Biochemist: Which surface of the target, a bacterial lactate dehydrogenase, does this 82-residue minibinder cover? Here are the sequences.

Target: MDVAVVGATGDVGRQICTQLVERRVLPPTSRLQLVGRPDGRSSRATYGLAADLVDAYDEHAPLLDVALDPADVVADVVVVAAGRTAGTRPGESVDRHALAADNAQVFATYADALARHGSGREVVVVVSNPVELGVALLGDALGRHRVIGMGAWLDTLRFRREVAASIGVRRHRVGGFAVGQHGDDLVPLWSTVRIAGLDVAERRAEVARVRGPRTLATYADEIGAAKRALSTAAVQDLAEAFRLVDTWPPDVRLAARPWMTQQSGAKTAAGTASATIDLVETVLDGRDTVVAGQVLLDGEVTLAGAHVHGVLGVPVVLGPEGWTQVLLPALADDEHERLAAVARRITAAVAPWTERGSDEEVTR

Starting binder: MLRRDYPDLEEAREVFQRLKEAFENGTFTKKDYEEMYRLDRILFDLSYDNHHRNRPLYREIRRMLFDLRYLMRRVRRFFRRR

Predicted structure:
Amino acid sequence: MDVAVVGATGDVGRQICTQLVERRVLPPTSRLQLVGRPDGRSSRATYGLAADLVDAYDEHAPLLDVALDPADVVADVVVVAAGRTAGTRPGESVDRHALAADNAQVFATYADALARHGSGREVVVVVSNPVELGVALLGDALGRHRVIGMGAWLDTLRFRREVAASIGVRRHRVGGFAVGQHGDDLVPLWSTVRIAGLDVAERRAEVARVRGPRTLATYADEIGAAKRALSTAAVQDLAEAFRLVDTWPPDVRLAARPWMTQQSGAKTAAGTASATIDLVETVLDGRDTVVAGQVLLDGEVTLAGAHVHGVLGVPVVLGPEGWTQVLLPALADDEHERLAAVARRITAAVAPWTERGSDEEVTR
Amino acid sequence: MLRRDYPDLEEAREVFQRLKEAFENGTFTKKDYEEMYRLDRILFDLSYDNHHRNRPLYREIRRMLFDLRYLMRRVRRFFRRR
């Protein structure tokens, strides 16, 4: 099976391409398309990456091919990692609307190209932010079951690691999901936390111990307070800011640690790439696996008495043709309330781009 | 059978269509499976040999290879579930 990586020479794209080859995810008989833009800087970087990967991995690398025209992208899995990223420079303020507008154009370009010239069977993994916008635009064009965002999977892996650290076990022993938005509107589903080797009573005791007597009703305020405390600490001592993160509950650390890392000017490209490859491998293996991912819903989920018709991070069954079933369990009341509000906010934030973007394409 | 130094894609299309029909009609044999694998290796080698020197031919071969590999996955899935 073949893979294409759109934005192959970005920080995340390079990590995805390198890890796909190094980890031997793709057999030598498959193809990895390295997708860049035709401008001289992008094209040179894309050919350079192809040469670099051959130098490193010729003995087991797949066919490494450069594609500079969106119409040439043909694969079983297409990873969309192109576009601008937030926080590329320390201390720089990010205009989130301008970022969304630029990246909406990237998503629309590949949505149109894949719909017209693609395989007709590709599964698309959205990495570029806003992930929910990408899922909406690509899902509308290609079919919603063939498009999944990786943000909720990365958030889930981070949630499991923070819980595991508080319990004193390795992450692979911890189950649970983080859903909602890939951003501050994430929803850690404490009710879904499981710990291998513990019975129900032991699990409940450990969760109560590490969470404390808190609910998600205060979670947004706790995130805000954590960010303010980190901003103050980081001005004086960056190491102290990172130590401060370690003092918070797992769900606060889940939001605060990646935020502090980004504010410091550091990049988390390897972790993002690894989570992306988990989804790529799931599709390539052809085994149905439960993951958390952003998907375009059409009534599979009911929240606060309303069917959800928009993008939301949720647990899904992912397989060789995309996602097939939503596996959102019964939620605690605080989880339900937060997720319902988050679903409305995501839909409102995406709506200008899905309706107007399509109309503008037709009228122009 | 198939020539590797020039596009003999008509033969490849004929073989692919025969394999596809055999699977759809329920007459797919072990010999068909072996021929399917052989066609895959021939098309891959042709695509690899041409990916720099003849881009239009390369793209056409890759499209055919993609369709063949989709059939191969359907064949493997069907017999795995039996």

Structural biologist: The binder's second and third helices lie across strands, loops and short stretches of helix, mostly in the target's N-terminal portion. That surface mixes aspartates and arginines with hydrophobic side chains. All the structures and binding outcomes I describe are computed, not measured.

Biochemist: Start with the swap R77N. Which way does it shift affinity?

Structural biologist: Neither way; predicted affinity is about unchanged. Binder Arg77, on helix 3, only grazes target Pro320 and Glu321, and asparagine makes no lasting contact, so there seems to be little to lose. The starting design remains the running best.

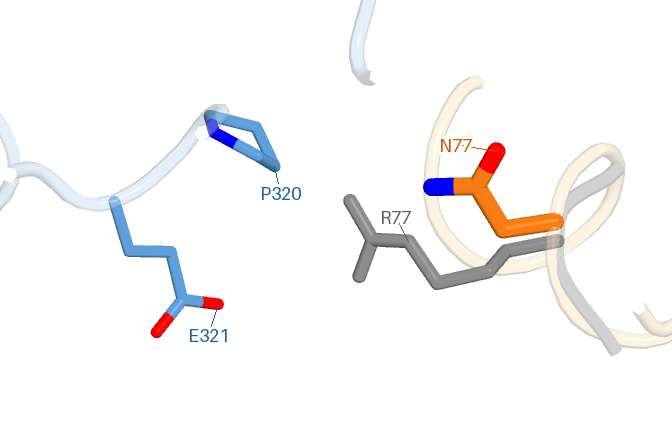
R77N near target Pro320 and Glu321, with the old side chain gray, the new one orange and target residues blue. Dashes in these pictures mark polar contacts in a single prediction; the text counts only contacts that most of the models share.

Biochemist: If we swap in H51Q, does the binder hold on any differently?

Structural biologist: Yes, it is predicted to hold on better. Binder His51, on helix 2, rests against target Leu63. Glutamine keeps that contact and adds hydrogen bonds to the target's Leu64 backbone and Asp65. Its flexible amide can both donate and accept hydrogen bonds, which probably suits this strand. H51Q is carried forward.

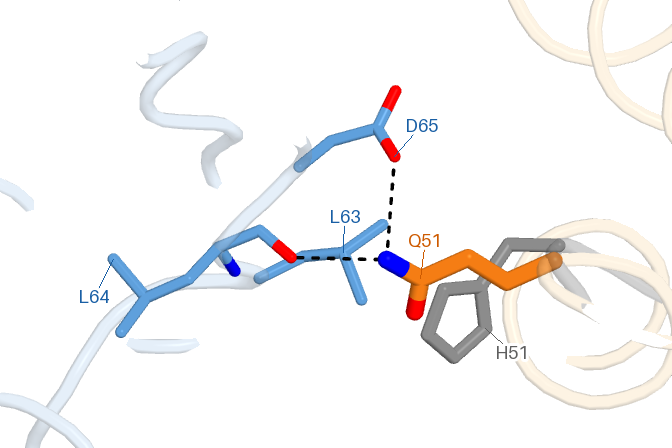
H51Q beside target Leu63, Leu64 and Asp65.

Biochemist: Tighter or looser binding after Q51Y/R73L?

Structural biologist: Much looser, by prediction. The variant cannot be placed reliably on the target, so its contacts are unknown. It gives up binder Gln51's hydrogen-bonding amide and also Arg73, on helix 3, which lies against target Met1 and forms a salt bridge with Asp76. Either loss could matter, and this variant cannot separate them.

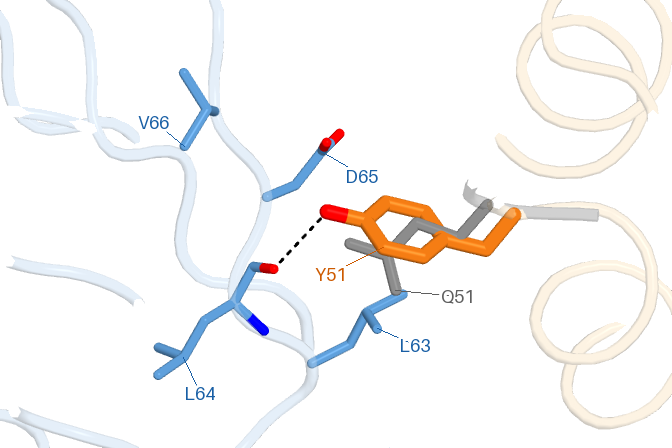
Q51Y with target Leu63, Leu64, Asp65 and Val66.

Biochemist: Is Q51R/R63K a stronger binder than the running best, or a weaker one?

Structural biologist: A weaker one, as modelled. Binder Arg51 only brushes target Leu63 and makes none of glutamine's hydrogen bonds. On helix 3, the binder's Arg63 hydrogen-bonds to the backbone of target His117, whereas lysine leans on target Val74 instead. Lost hydrogen bonding plausibly explains the drop, though neither swap can be singled out.

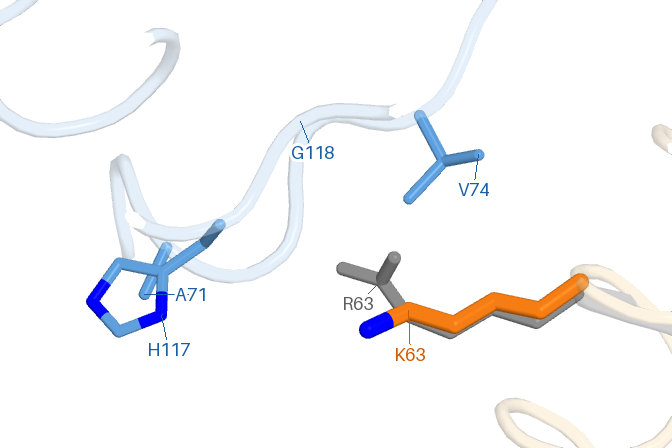
R63K among target Ala71, Val74, His117 and Gly118.

Biochemist: Predict the direction in which R62W moves affinity.

Structural biologist: Downward; computed affinity drops. Binder Arg62, on helix 3, forms a salt bridge with target Asp2 while lying against the like-charged Arg31. Tryptophan touches both but carries no charge. Elsewhere, binder Phe66 gains contact with target Asp2, binder Arg69 forms a salt bridge with that aspartate, and binder Tyr70 hydrogen-bonds to target Glu321. In this background, those gains apparently fall short of replacing the arginine.

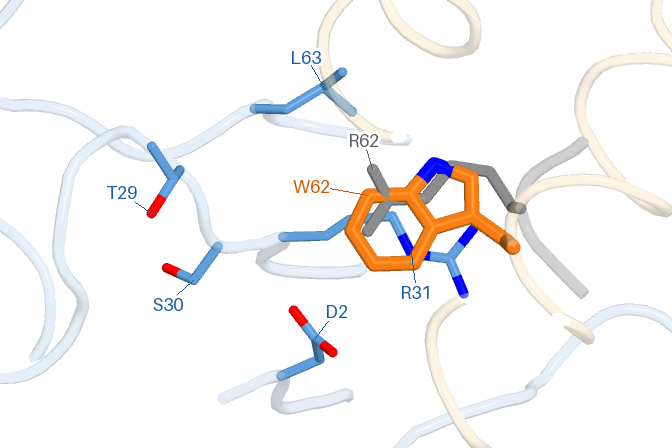
R62W with target Asp2, Thr29, Ser30, Arg31 and Leu63.

Biochemist: Does R59S change the binder's hold?

Structural biologist: Yes, its predicted hold weakens sharply. Binder Arg59, on helix 3, pairs with the negative charge of target Asp72, while the short, neutral serine finds no stable partner. The hydrogen bond from binder Arg63 to the target's His117 backbone also disappears. A long, positive side chain here may help seat this stretch of helix.

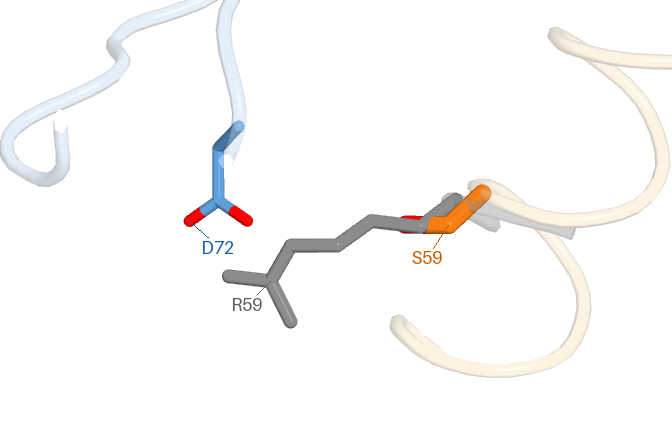
R59S opposite target Asp72.

Biochemist: And after F66H, tighter or looser?

Structural biologist: Tighter, the prediction says. Binder Phe66, on helix 3, sits against target Val74, Ala75, Asp76, Ser119 and Arg121. Histidine keeps the contacts with Val74, Ala75 and Asp76 and hydrogen-bonds to Ser119. Binder Arg63 also gains a hydrogen bond to the backbone of target Ala71. These partly polar loops may prefer a polar side chain to a purely hydrophobic ring. F66H joins H51Q in the running best.

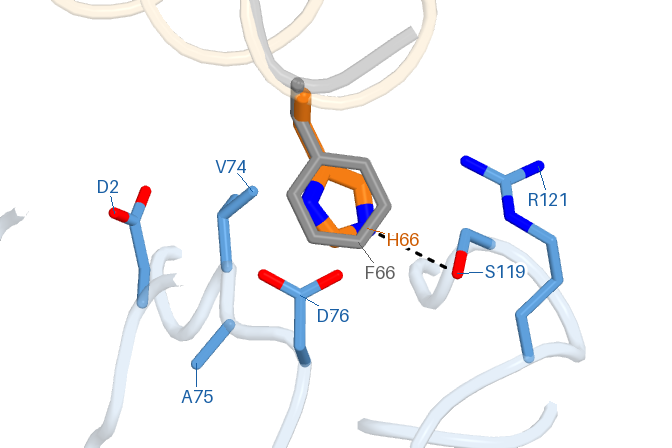
F66H among target Val74, Ala75, Asp76, Ser119 and Arg121.

Biochemist: Which better describes the variant with R73L as its only new swap, stronger or weaker?

Structural biologist: Far weaker in the model. Leucine loses binder Arg73's salt bridge to target Asp76 and its contact with Met1, and merely skims target Pro320. Binder His66 picks up a hydrogen bond to target Asp76 and rests on Ser119, but leaves Val74. Binder Arg77 settles against target Pro320, and binder Arg63 loses its bond to target Ala71. Arginine's reach and charge look hard to replace, which may also help explain Q51Y/R73L.

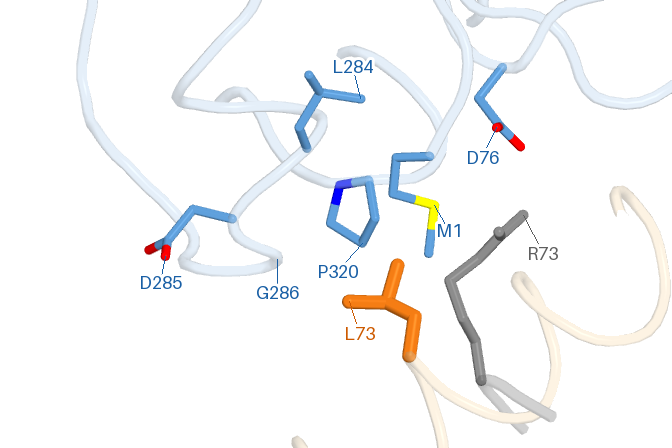
R73L with target Met1, Asp76, Gly286 and Pro320.

Biochemist: Which way does A12G/S47A shift affinity?

Structural biologist: Downward; predicted affinity falls a long way. Binder position 12, on helix 1, has no persistent target contact with either residue. Ser47, on helix 2, just grazes target Leu63, and alanine loses even that. Meanwhile, binder Gln51 loses its contact with target Leu63 and its hydrogen bond to Asp65. Glycine might destabilize helix 1, or serine might help position helix 2, but the swapped residues' own contacts don't explain so large a drop.

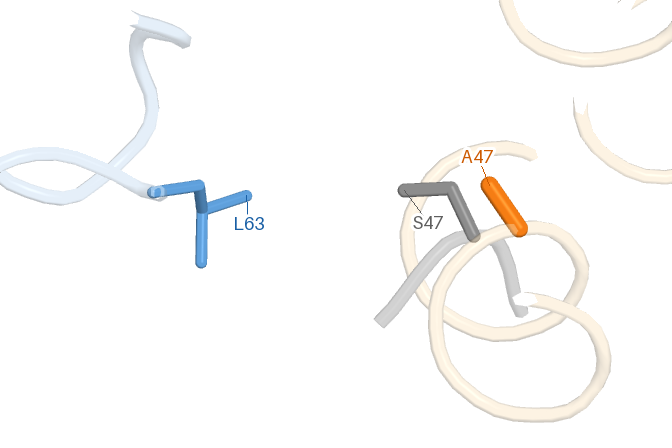
S47A near target Leu63.

Biochemist: If we swap in R59K, is the hold any different?

Structural biologist: Yes, it is expected to improve. In the running best, binder Arg59 touches target Asp72 but no longer forms the salt bridge seen earlier. Lysine makes both the contact and the salt bridge. It keeps the charge that serine lacks, and its compact charged tip may fit the spacing better. R59K is carried forward.

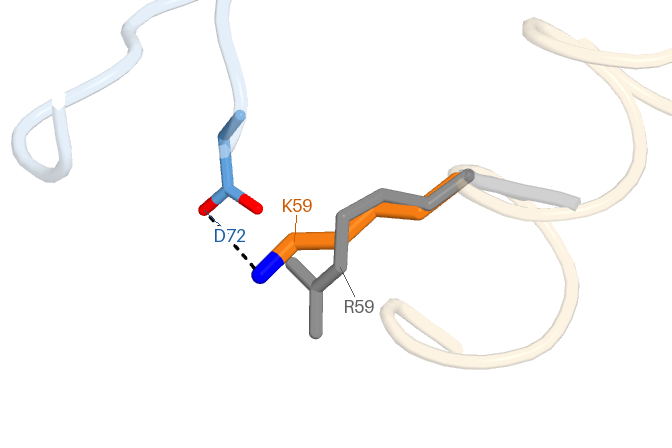
R59K opposite target Asp72.

Biochemist: Tighter or looser after Y48K/R62W?

Structural biologist: Tighter, as computed. On helix 2, binder Lys48 lies against target Leu63 as tyrosine does, presumably through its hydrocarbon stem. Binder Trp62 gives up the salt bridge to target Asp2, removes the like-charge pairing with Arg31, and spreads across Asp2, Arg31 and Leu63. Binder Phe44 now reaches that leucine too. Fuller cover of target Leu63 may be the benefit, since tryptophan misses it in the earlier R62W variant. The background has also changed since then, so neither swap gets sole credit. Both enter the running best.

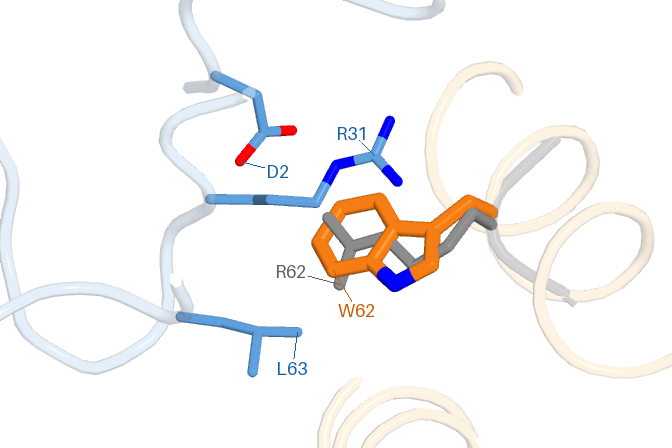
R62W with target Asp2, Arg31 and Leu63.

Biochemist: Is the F78Y variant stronger or weaker than that?

Structural biologist: Neither; it is predicted to bind about equally. At binder position 78, on helix 3, neither ring makes sustained contact with the target, so the added hydroxyl seems to have no partner there. Phe78 stays.

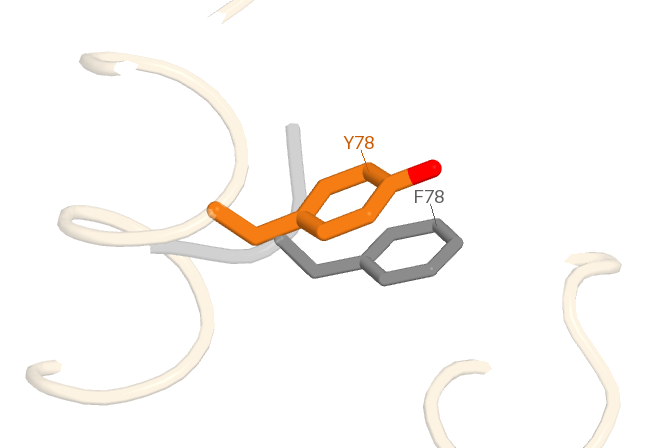
F78Y, with no target residue close enough to be drawn.

Biochemist: In which direction does H66R move affinity?

Structural biologist: Neither direction; modelled affinity stays about level. Binder Arg66 touches target Val74 and Ser119, but lacks histidine's hydrogen bond and its contacts with Ala75 and Asp76. It also brings positive charge close to target Arg121. The contacts don't explain the tie, though it suggests that the bond to Ser119 is dispensable. The binder keeps His66.

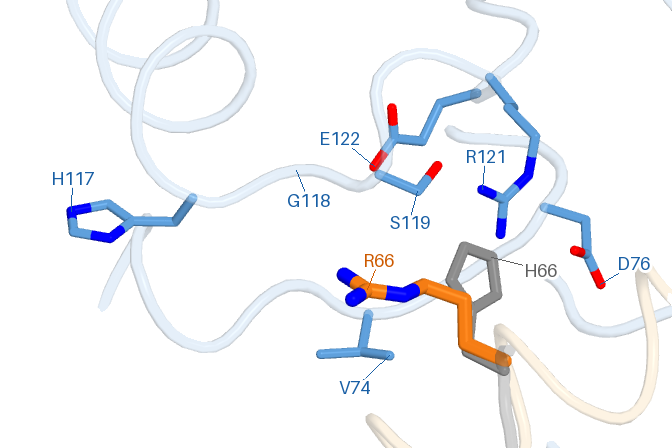
H66R among target Val74, Asp76, Ser119 and Arg121.

Biochemist: So which design comes out best overall?

Structural biologist: The one carrying Y48K/H51Q/R59K/R62W/F66H. It is predicted to bind far better than the start, and its interface is modelled with confidence.

Final binder: MLRRDYPDLEEAREVFQRLKEAFENGTFTKKDYEEMYRLDRILFDLSKDNQHRNRPLYKEIWRMLHDLRYLMRRVRRFFRRR

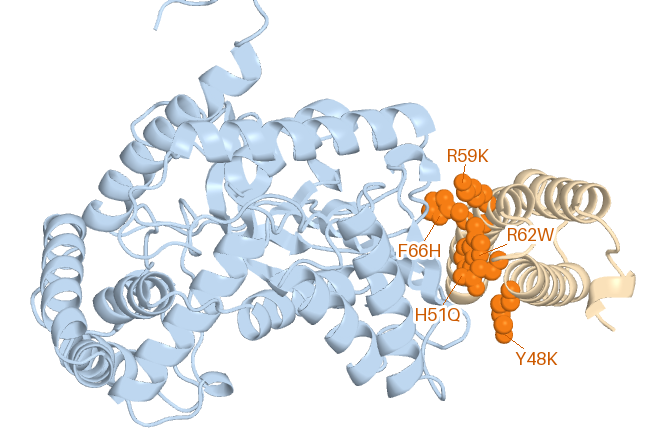
The whole final complex, with the target pale blue, the binder pale orange and side chains that differ from the start as orange spheres.

Biochemist: What does this target want from a binder?

Structural biologist: The predictions favor long, positive side chains facing its aspartates. The clearest cases are binder Lys59 at target Asp72 and binder Arg73 at target Asp76. They also favor an amide at binder position 51 for the target's Leu64 backbone and Asp65, and a polar residue at 66, where histidine and arginine fare alike. Binder Phe44, Lys48 and Trp62 cover target Leu63, although tryptophan is favored only in combination with other swaps.

Other contacts fill out the interface without being tested singly. Binder Arg55 and Arg69 pair with target Asp65 and Asp2, respectively, and binder Tyr58 hydrogen-bonds to target Arg31 and Asp65. Binder Arg63 bonds to the target backbone, while binder Asp67 and Tyr70 meet target Arg121.

The predictions argue against serine at binder position 59, leucine at 73 and the A12G/S47A pair. Tyrosine and arginine at 51 also look risky, though each appears only alongside another swap. The swaps at peripheral positions 77 and 78 make little predicted difference.